Side-chain choices for a nanobody against a bacterial DinB superfamily protein

The target was a bacterial DinB superfamily protein with this sequence: MPRPKTKTELLSQSTENLDKLNGLINSLSLEEQLRDFETPTMNRNIRDVLAHLHHWHLMFLGWYTEGMDGGRPAIPAKGYNWRTLPDLNREIWKKYQDHSLESIRKAFSNSHAEVTNLVQHHSQEELFERKRYAWTGNNAMAAYIIGVLSSHYVWALKLIKKGKKQKKGGN

The starting binder was a nanobody of 116 residues: QVQLVESGGGLVQPGGRLRLSCAASGFIDYFMVMQWYRQSPGTERELVAAIAIGVDDTDYGDSVKGRFTISRDNAKTTVYLEMNSLKPEDTATYYCSALDDEDEYWGRGTQVTVSS

Backbone model:
């Protein structure tokens, strides 16, 4: 899927990928939704995957709020940089281990809505012009939004499909 | 399947320059990060540089900051490491790595040797 280049494409691709993700999950029985993948890595099951997506929504919203208020948010997170992303993702994974799939699905749905509402309230130029805001450096704001919405959901779909394909004994 | 292929290594004098390339195949635009590691015999792999795909934010190890630059092409499947002011201690096998939040993919490495 090509990266969106317009506000309309960003919203439509994010909705399409969300619908595919929810459709995949809803096609499974509750037991299958809860079961660990056969050969998991760090994100062992659907709850872990959705919690990961949800937390990245919250991180973007934090960057946005601090940055638009004139601050310099620590991107990707305080105490982390892109060299230490695996450590950051492990800490994210640890934060949600006590949460149910049901609670995470609600949280994910809400944070998706928050990010998409933010997109809807900005113009094409505000989202896609590079170097428009100090906190985005050389990037457009949309580059960060794509990374936590449309593109990130493609990763989630592929990971869940991989984990469930092995359990189903075939393609 | 994802494959990463490094190229551009070689022998260079101290103070010299090299550019390494990492080409990804079988890959779709959902990697979070691409990275360069290096390793000398008898040592653990050292993370050299990272680039967050899509946003092009970069980070560097302290020993190479100011001398090395990580970048990518607009086709989004090739990542570069521009190495300037090379020192004998930069001698190592350089590995390309890619992360998709979950899986870590590795190339086979390319040798960089800095000597008089």
């Amino acid at each position: 899927m090509p990266r969106p280049k317009t506000k309309t494409e960003l919203l439509s691709q994010s909705t399409e990928n969300l619908d595919k993700l929810n459709g995949l999950i809803n096609s499974l029985s509750l037991e299958e939704q809860l079961r660990d993948f056969e050969t998991p890595t760090m994100n062992r099951n659907i709850r872990d995957v959705l919690a990961h997506l949800h937390h990245w929504h919250l991180m973007f919203l934090g960057w946005y709020t601090e940055g638009m208020d004139g601050g310099r948010p620590a991107i990707p997170a305080k105490g982390y940089n892109w060299r230490t992303l695996p450590d950051l993702n492990r800490e994210i994974w640890k934060k949600y281990q006590d949460h149910s799939l049901e609670s995470i699905r609600k949280a994910f749905s809400n944070s998706h809505a928050e990010v998409t509402n933010l997109v809807q309230h900005h113009s094409q130029e505000e989202l896609f012009e590079r170097k428009r805001y100090a906190w985005t450096g050389n990037n457009a704001m949309a580059a960060y939004i794509i990374g936590v919405l449309s593109s990130h959901y493609v990763w989630a779909l592929k990971l869940i499909k991989k984990g469930k394909k092995q359990k189903k004994g075939g393609n | 399947q994802v494959q990463l292929v490094e190229s551009g290594g070689g022998l260079v004098q101290p103070g010299g320059r090299l550019r390494l390339s990492c080409a990804a195949s079988g890959f779709i635009d959902y990697f979070m990060v691409m990275q360069w590691y290096r390793q000398s015999p008898g040592t653990e792999r050292e993370l050299v540089a990272a680039i967050a795909i899509g946003v092009d934010d970069t980070d560097y190890g302290d020993s190479v900051k100011g001398r090395f630059t990580i970048s990518r092409d607009n086709a989004k499947t090739t990542v570069y490491l521009e190495m300037n002011s090379l020192k004998p201690e930069d001698t190592a096998t350089y590995y390309c790595s890619a992360l998709d939040d979950e899986d870590e993919y590795w190339g086979r490495g390319t040798q960089v040797t800095v000597s008089s």

The site combined helical residues of the target, including H52, L85, H152, W155 and K162, with loops bearing T41 to N43, N81 to R83, and N139. The binder's CDR1 and CDR3 met near target W155, while CDR2 lay against target W82. Residues are numbered sequentially along each chain, with no antibody numbering scheme.

Nothing was measured at the bench: every structure and outcome here was computed by a predictive model. Each trial was made on the current lead, initially the starting binder, and compared with it.

Trial 1 combined D57L in CDR2 with D100M in CDR3. Binder D57 had rested on target W82 and hydrogen-bonded to N139, while binder D100 had touched target W155. Predicted affinity fell below that of the current lead, and the pair was dropped. Leucine still reached W82 but could not hydrogen-bond, and methionine found no lasting partner. Binder I28 gained target K158, but binder D101 and E102 lost hydrogen bonds to target H152 and N43, respectively. A disturbed CDR3 may have been the cost, though neither substitution was tested alone.

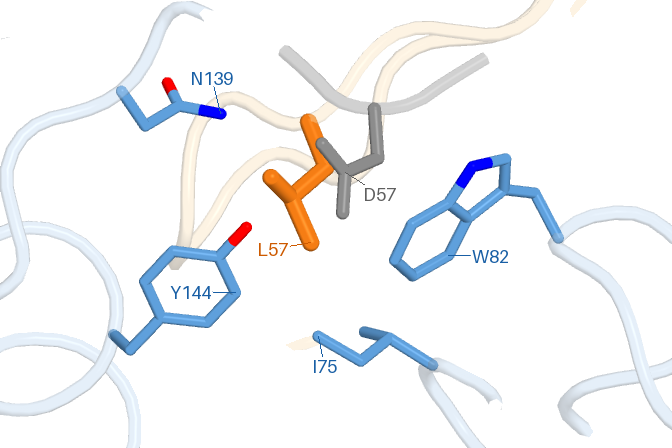
D57L is shown with the old side chain in gray, the new one in orange, and target I75, W82, N139 and Y144 in blue. Only one of the repeated predictions is pictured each time, with dashes for its possible hydrogen bonds; the discussion ignores those that don't recur across predictions.

Trial 2 altered CDR1 by Y30S, replacing a tyrosine that had leaned on target W155. The modelled grip stayed about as it was, and the lead kept Y30. Serine made no persistent contact, while binder M32 picked up target L85. Either the ring contributed little in this design or the new contact made up for it.

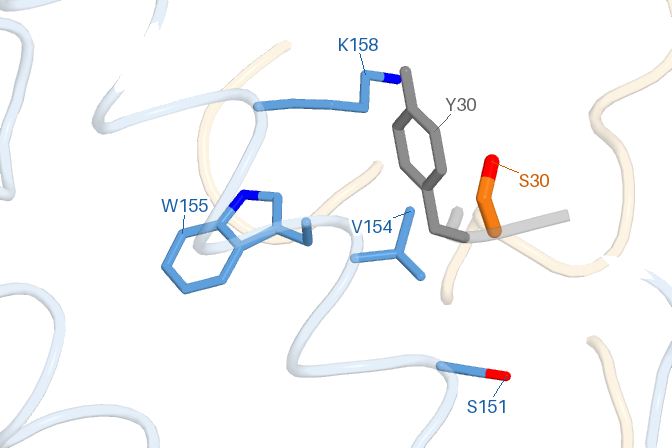
Y30S is shown with target S151, V154, W155 and K158.

Trial 3 paired V55T in CDR2 with E102Y in CDR3. Binder V55 had touched target W82, A143 and Y144, with a backbone hydrogen bond to N139. Binder E102 had contacted target L159 and hydrogen-bonded along the loop from T41 to N43. The binder bearing both was predicted to stick less well than the current lead and was discarded. Threonine lost W82. Tyrosine lay against target M42, N43 and N89 and bonded to the N89 backbone, but gave up the loop's hydrogen bonds, and binder D101 lost its own bond to N89. Either substitution could have been responsible.

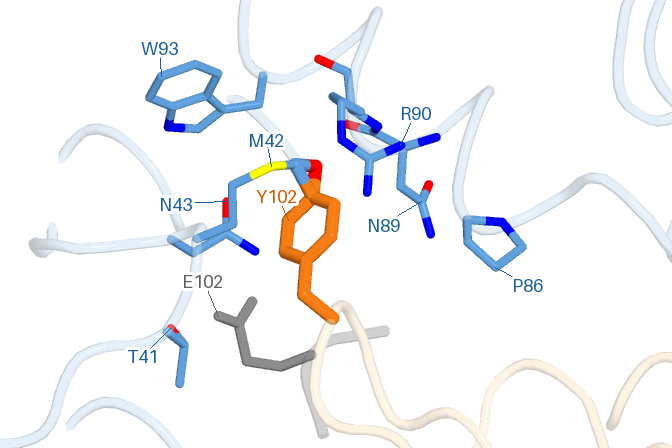
E102Y is shown with target residues including T41, M42, N43 and N89.

Trial 4 made V33I in CDR1, where valine had contacted target W82 and L85. With isoleucine installed, the design was computed to be a roughly equivalent binder, and V33 stayed. The larger side chain kept W82 but no longer reached L85, so its extra carbon apparently bought no useful packing.

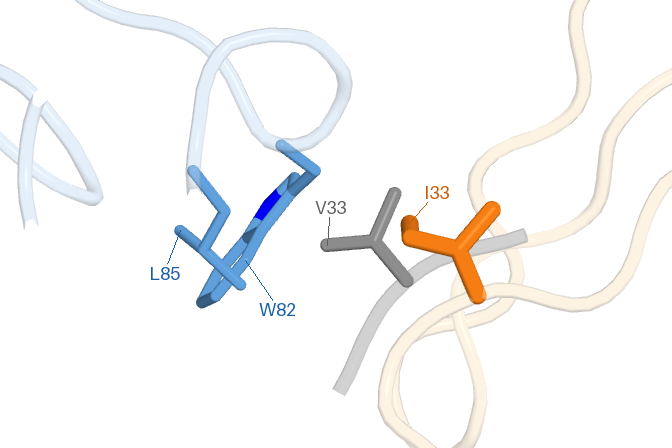
V33I is shown with target W82 and L85.

Trial 5 replaced acids with amides through D59Q in CDR2 and D103N in CDR3. Binder D59 had sat against target N81 and R83, and binder D103 had formed a salt bridge with target K162. The model estimated that binding hardly changed, and neither substitution was kept. Glutamine only grazed its neighbours and asparagine drifted from the target. Meanwhile binder I28 reached target W155, and binder Y30 touched H152 and hydrogen-bonded to W155. These CDR1 gains may have offset the lost salt bridge.

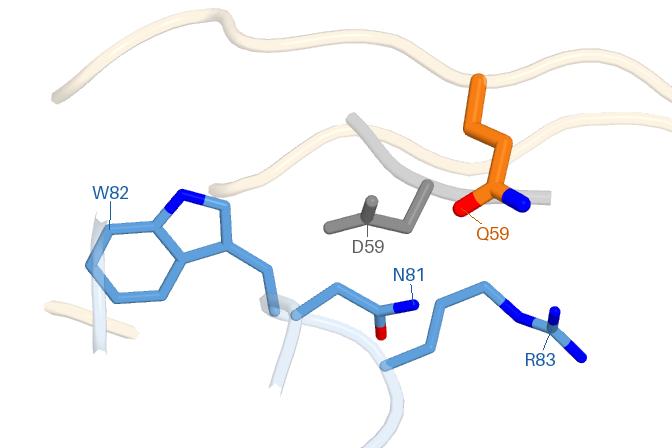
D59Q is shown with target N81, W82 and R83.

Trial 6 made V55P, at the binder valine that sat among target W82, A143 and Y144. Predicted affinity stayed near that of the current lead, which kept its valine. Proline preserved the Y144 contact and the backbone hydrogen bond to N139 but lost W82 and A143, and binder D101 lost its bond to target N89. A compact nonpolar side chain seemed sufficient here.

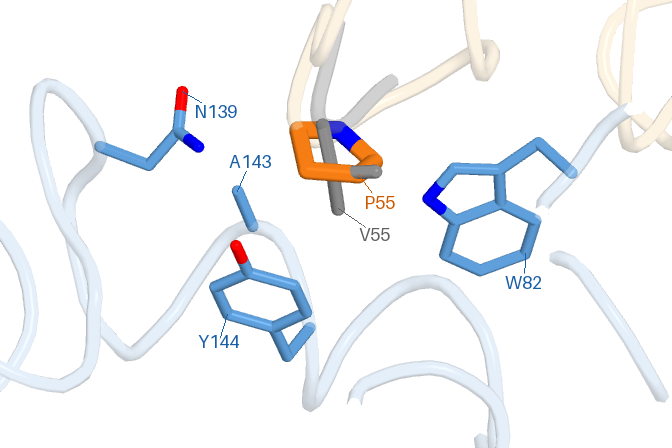
V55P is shown with target W82, N139, A143 and Y144.

Trial 7 altered the binder by D57N, at the aspartate that touched target W82 and hydrogen-bonded to N139. The computed grip was essentially unchanged, so the substitution was not adopted. Asparagine stayed on W82 without bonding to N139. This suggested that neither the charge nor that bond mattered much, and that losing them was unlikely to explain trial 1.

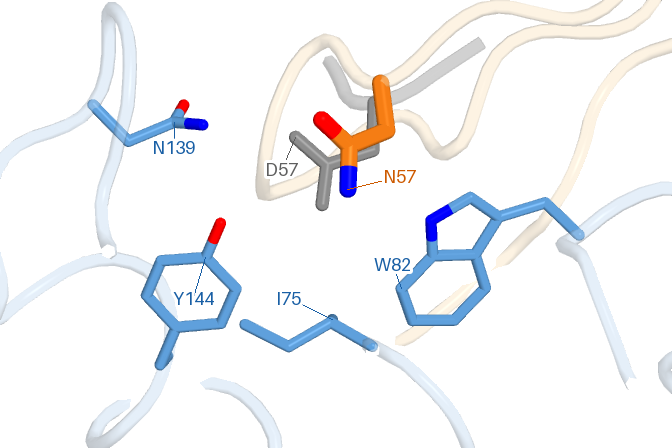
D57N is shown with target I75, W82, N139 and Y144.

Trial 8 made D101P in CDR3. The aspartate had hydrogen-bonded to target H52, N89 and H152 while lying against H52 and W155. The binder bearing proline was predicted to stick better and became the current lead. Proline gave up those hydrogen bonds but stayed against H52 and W155, and binder M32 gained target L85. A carboxylate pays heavily to shed its water, and its bonds here may not have repaid that cost. Proline probably suited the aromatic surroundings better and may also have stiffened the loop.

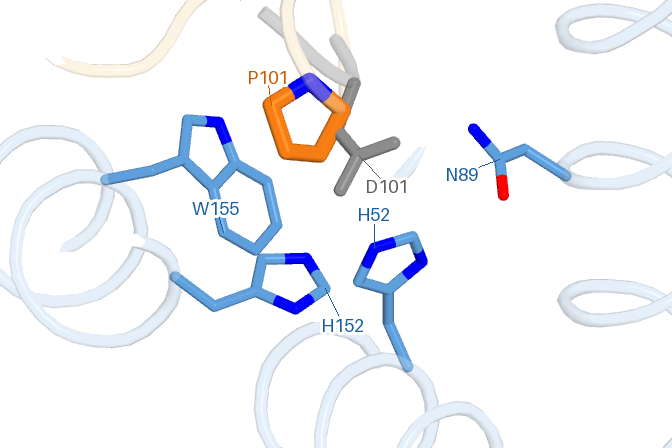
D101P is shown with target H52, N89, H152 and W155.

Trial 9 made D56Y in CDR2, where the aspartate had only brushed target N139. With tyrosine installed, the model gave an equivalent binder, and D56 remained. The new residue spread across target R130, N138 and N139 and made a backbone hydrogen bond to N139. Those added contacts did not explain the unchanged prediction.

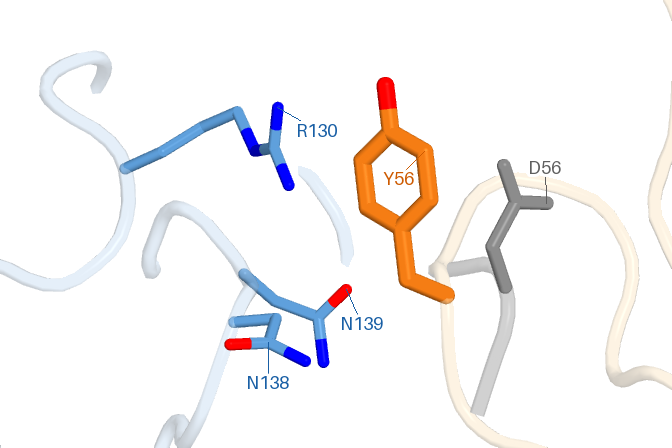
D56Y is shown with target R130, N138 and N139.

Trial 10 shortened a CDR3 acid by E102D. In the current lead, the glutamate had touched target T41, M42 and W155 and hydrogen-bonded to N43 and the backbone of M42 and N43. The model estimated that binding was boosted, and D102 joined P101 in the lead. Aspartate kept those bonds and added a hydrogen bond to T41. Elsewhere binder Y30 reached target V154, binder D59 reached W82, and the backbone of binder Y60 bonded to R83. The shorter acid probably fitted the loop with less freedom to lose, letting the binder settle closer.

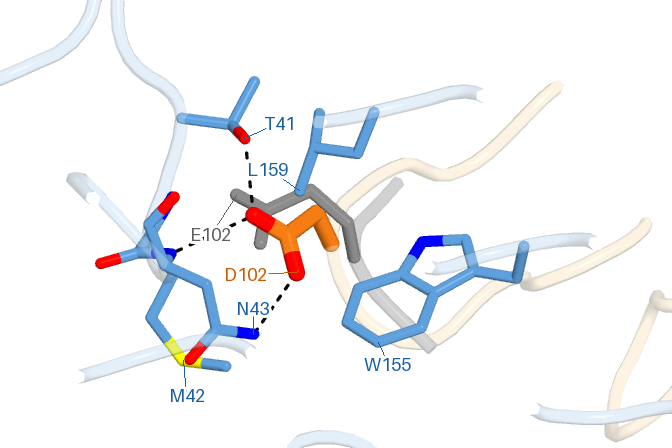
E102D is shown with target T41, M42, N43, W155 and L159.

Trial 11 tested V55T alone. Binder V55 had by then been resting on target A143 and Y144, with its backbone bonded to N139. Predicted affinity was diminished versus the current lead, so valine stayed. Threonine kept all these contacts and also leaned on N139, so no lost contact accounted for the result. Since proline had been tolerated, the likely problem was a hydroxyl placed against a largely nonpolar patch, which may also have hurt in trial 3.

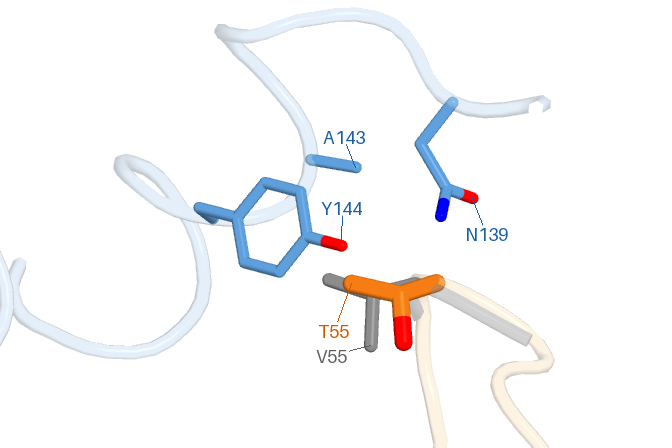
V55T is shown with target N139, A143 and Y144.

Trial 12 altered the binder by Y30W and D102T. Binder Y30 had lain across target V154, W155 and K158, and binder D102 had hydrogen-bonded along T41 to N43. The predicted grip loosened greatly, and both were rejected. Tryptophan left the helix and merely skimmed target R3. Threonine still touched T41 and bonded to N43, but lost the bonds to T41 and the loop backbone. The earlier tolerance of Y30S made the missing carboxylate a reasonable suspect, although the bulk of tryptophan could have been damaging too.

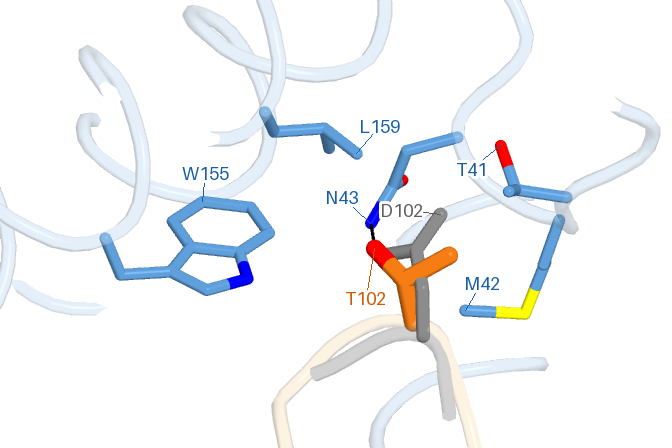
D102T is shown with target T41, M42, N43, W155 and L159.

Trial 13 introduced the aromatic substitutions M32F in CDR1 and D57W in CDR2. Binder M32 had touched target W56 and L85, while binder D57 had touched target W82 and hydrogen-bonded to N139 and Y144. The binder bearing both was computed to stick better and became the current lead. Phenylalanine kept only L85, whereas tryptophan covered target N81, W82 and R83. Binder V55 regained W82 and binder D56 bonded to target N138, though binder V33, A50 and D59 lost their contacts with L85, W82 and N81, respectively. Broad aromatic packing on this loop was a plausible cause, but the substitutions were not separated.

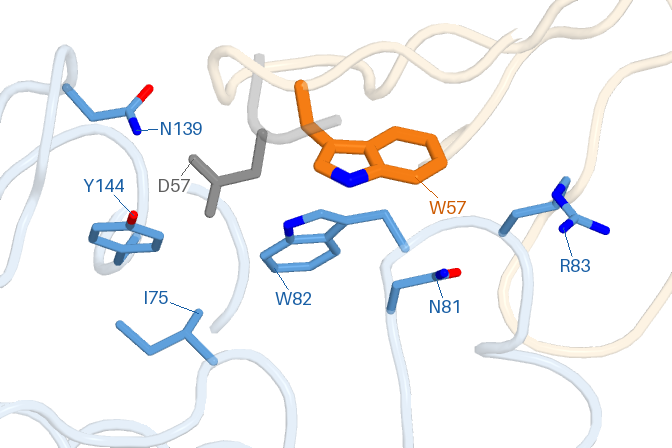
D57W is shown with target residues including N81, W82, R83 and N139.

Trial 14 made D59Q alone, at a binder aspartate that had come to form a salt bridge with target R83. With glutamine installed, the design was predicted to be about as good a binder, and D59 was retained. Glutamine hydrogen-bonded to R83 instead, suggesting that a neutral polar partner served as well as a charged one.

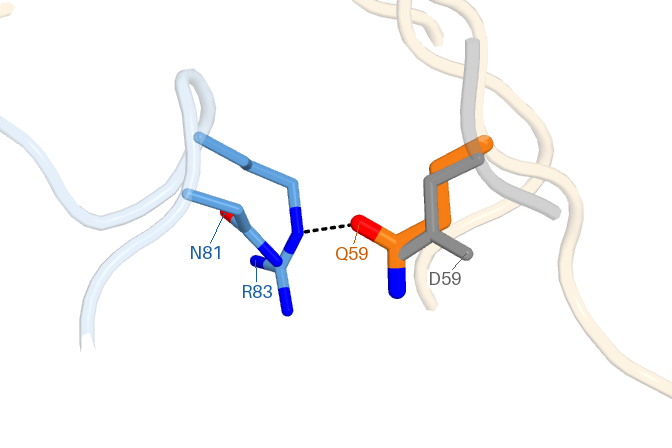
D59Q is shown with target N81 and R83.

Trial 15 combined F32R in CDR1 with D103E in CDR3. Binder F32 had rested on target L85, and binder D103 had only faintly touched target T41. The model estimated stronger binding, and both entered the lead. Arginine kept L85, extended to target G147 and H152, and hydrogen-bonded to S151 and the G147 backbone. Glutamate lay against T41 and formed salt bridges with target K158 and K162. Binder P101 gained target H152, and binder D29 moved from target R3 to V154. Greater reach may have helped at either position.

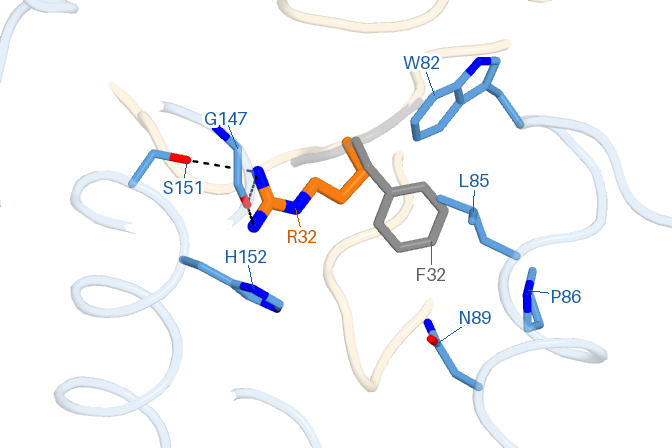
F32R is shown with target residues including L85, G147, S151 and H152.

Trial 16 made the reversion R32F while keeping E103. The arginine had spanned target L85, G147, S151 and H152. Predicted affinity dropped below that of the current lead, so R32 stayed. Phenylalanine touched only L85, and the contacts of binder D29 with V154 and binder P101 with H152 disappeared. This isolated a benefit of arginine, probably because its stem could lie on L85 while its tip supplied hydrogen bonds that a phenyl ring could not.

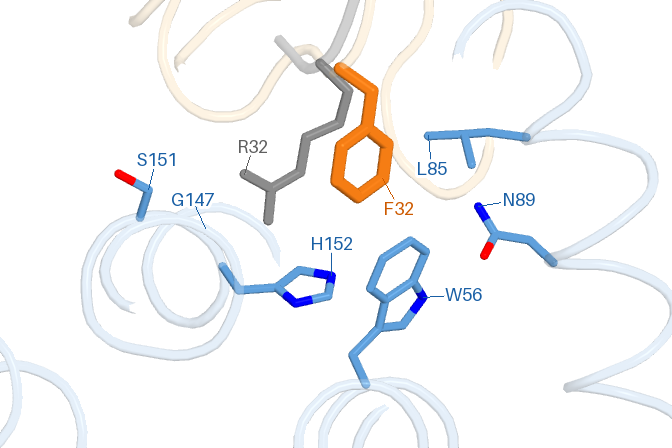
R32F is shown with target residues including L85, G147, S151 and H152.

The best design overall came from trial 15 and carried M32R, D57W, D101P, E102D and D103E. It was predicted to bind far better than the starting nanobody, with a confidently modelled interface.

Its sequence was: QVQLVESGGGLVQPGGRLRLSCAASGFIDYFRVMQWYRQSPGTERELVAAIAIGVDWTDYGDSVKGRFTISRDNAKTTVYLEMNSLKPEDTATYYCSALDPDEEYWGRGTQVTVSS

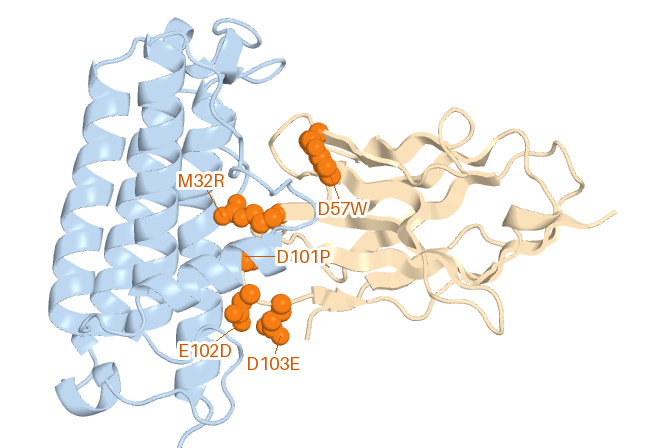
The whole final complex is shown with the target in pale blue, the binder in pale orange, and side chains that differ from the start as orange spheres.

The predictions favored an interface carried by CDR3 and binder position 32, with CDR2 covering target W82. The best support was for proline at binder 101 against target H52 and W155, aspartate at binder 102 bonding to the T41 to N43 loop, and arginine at binder 32 reaching from target L85 to G147 and S151. Binder 55 did best with a compact nonpolar side chain near target Y144. Tryptophan at binder 57 over target N81 to R83, and glutamate at binder 103 beside target K158 and K162, were favored only as members of pairs. Binder positions 33, 56 and 59 tolerated the alternatives tried, as position 30 did serine.

The predictions argued against threonine at 55, a return to aspartate at 101 and phenylalanine in place of R32. Less certainly, they also disfavored losing the acid at 102, tryptophan at 30, and D57L together with D100M. What the modelled target rewarded was a side chain whose length and polarity matched its surroundings, and extra contacts alone did not ensure that.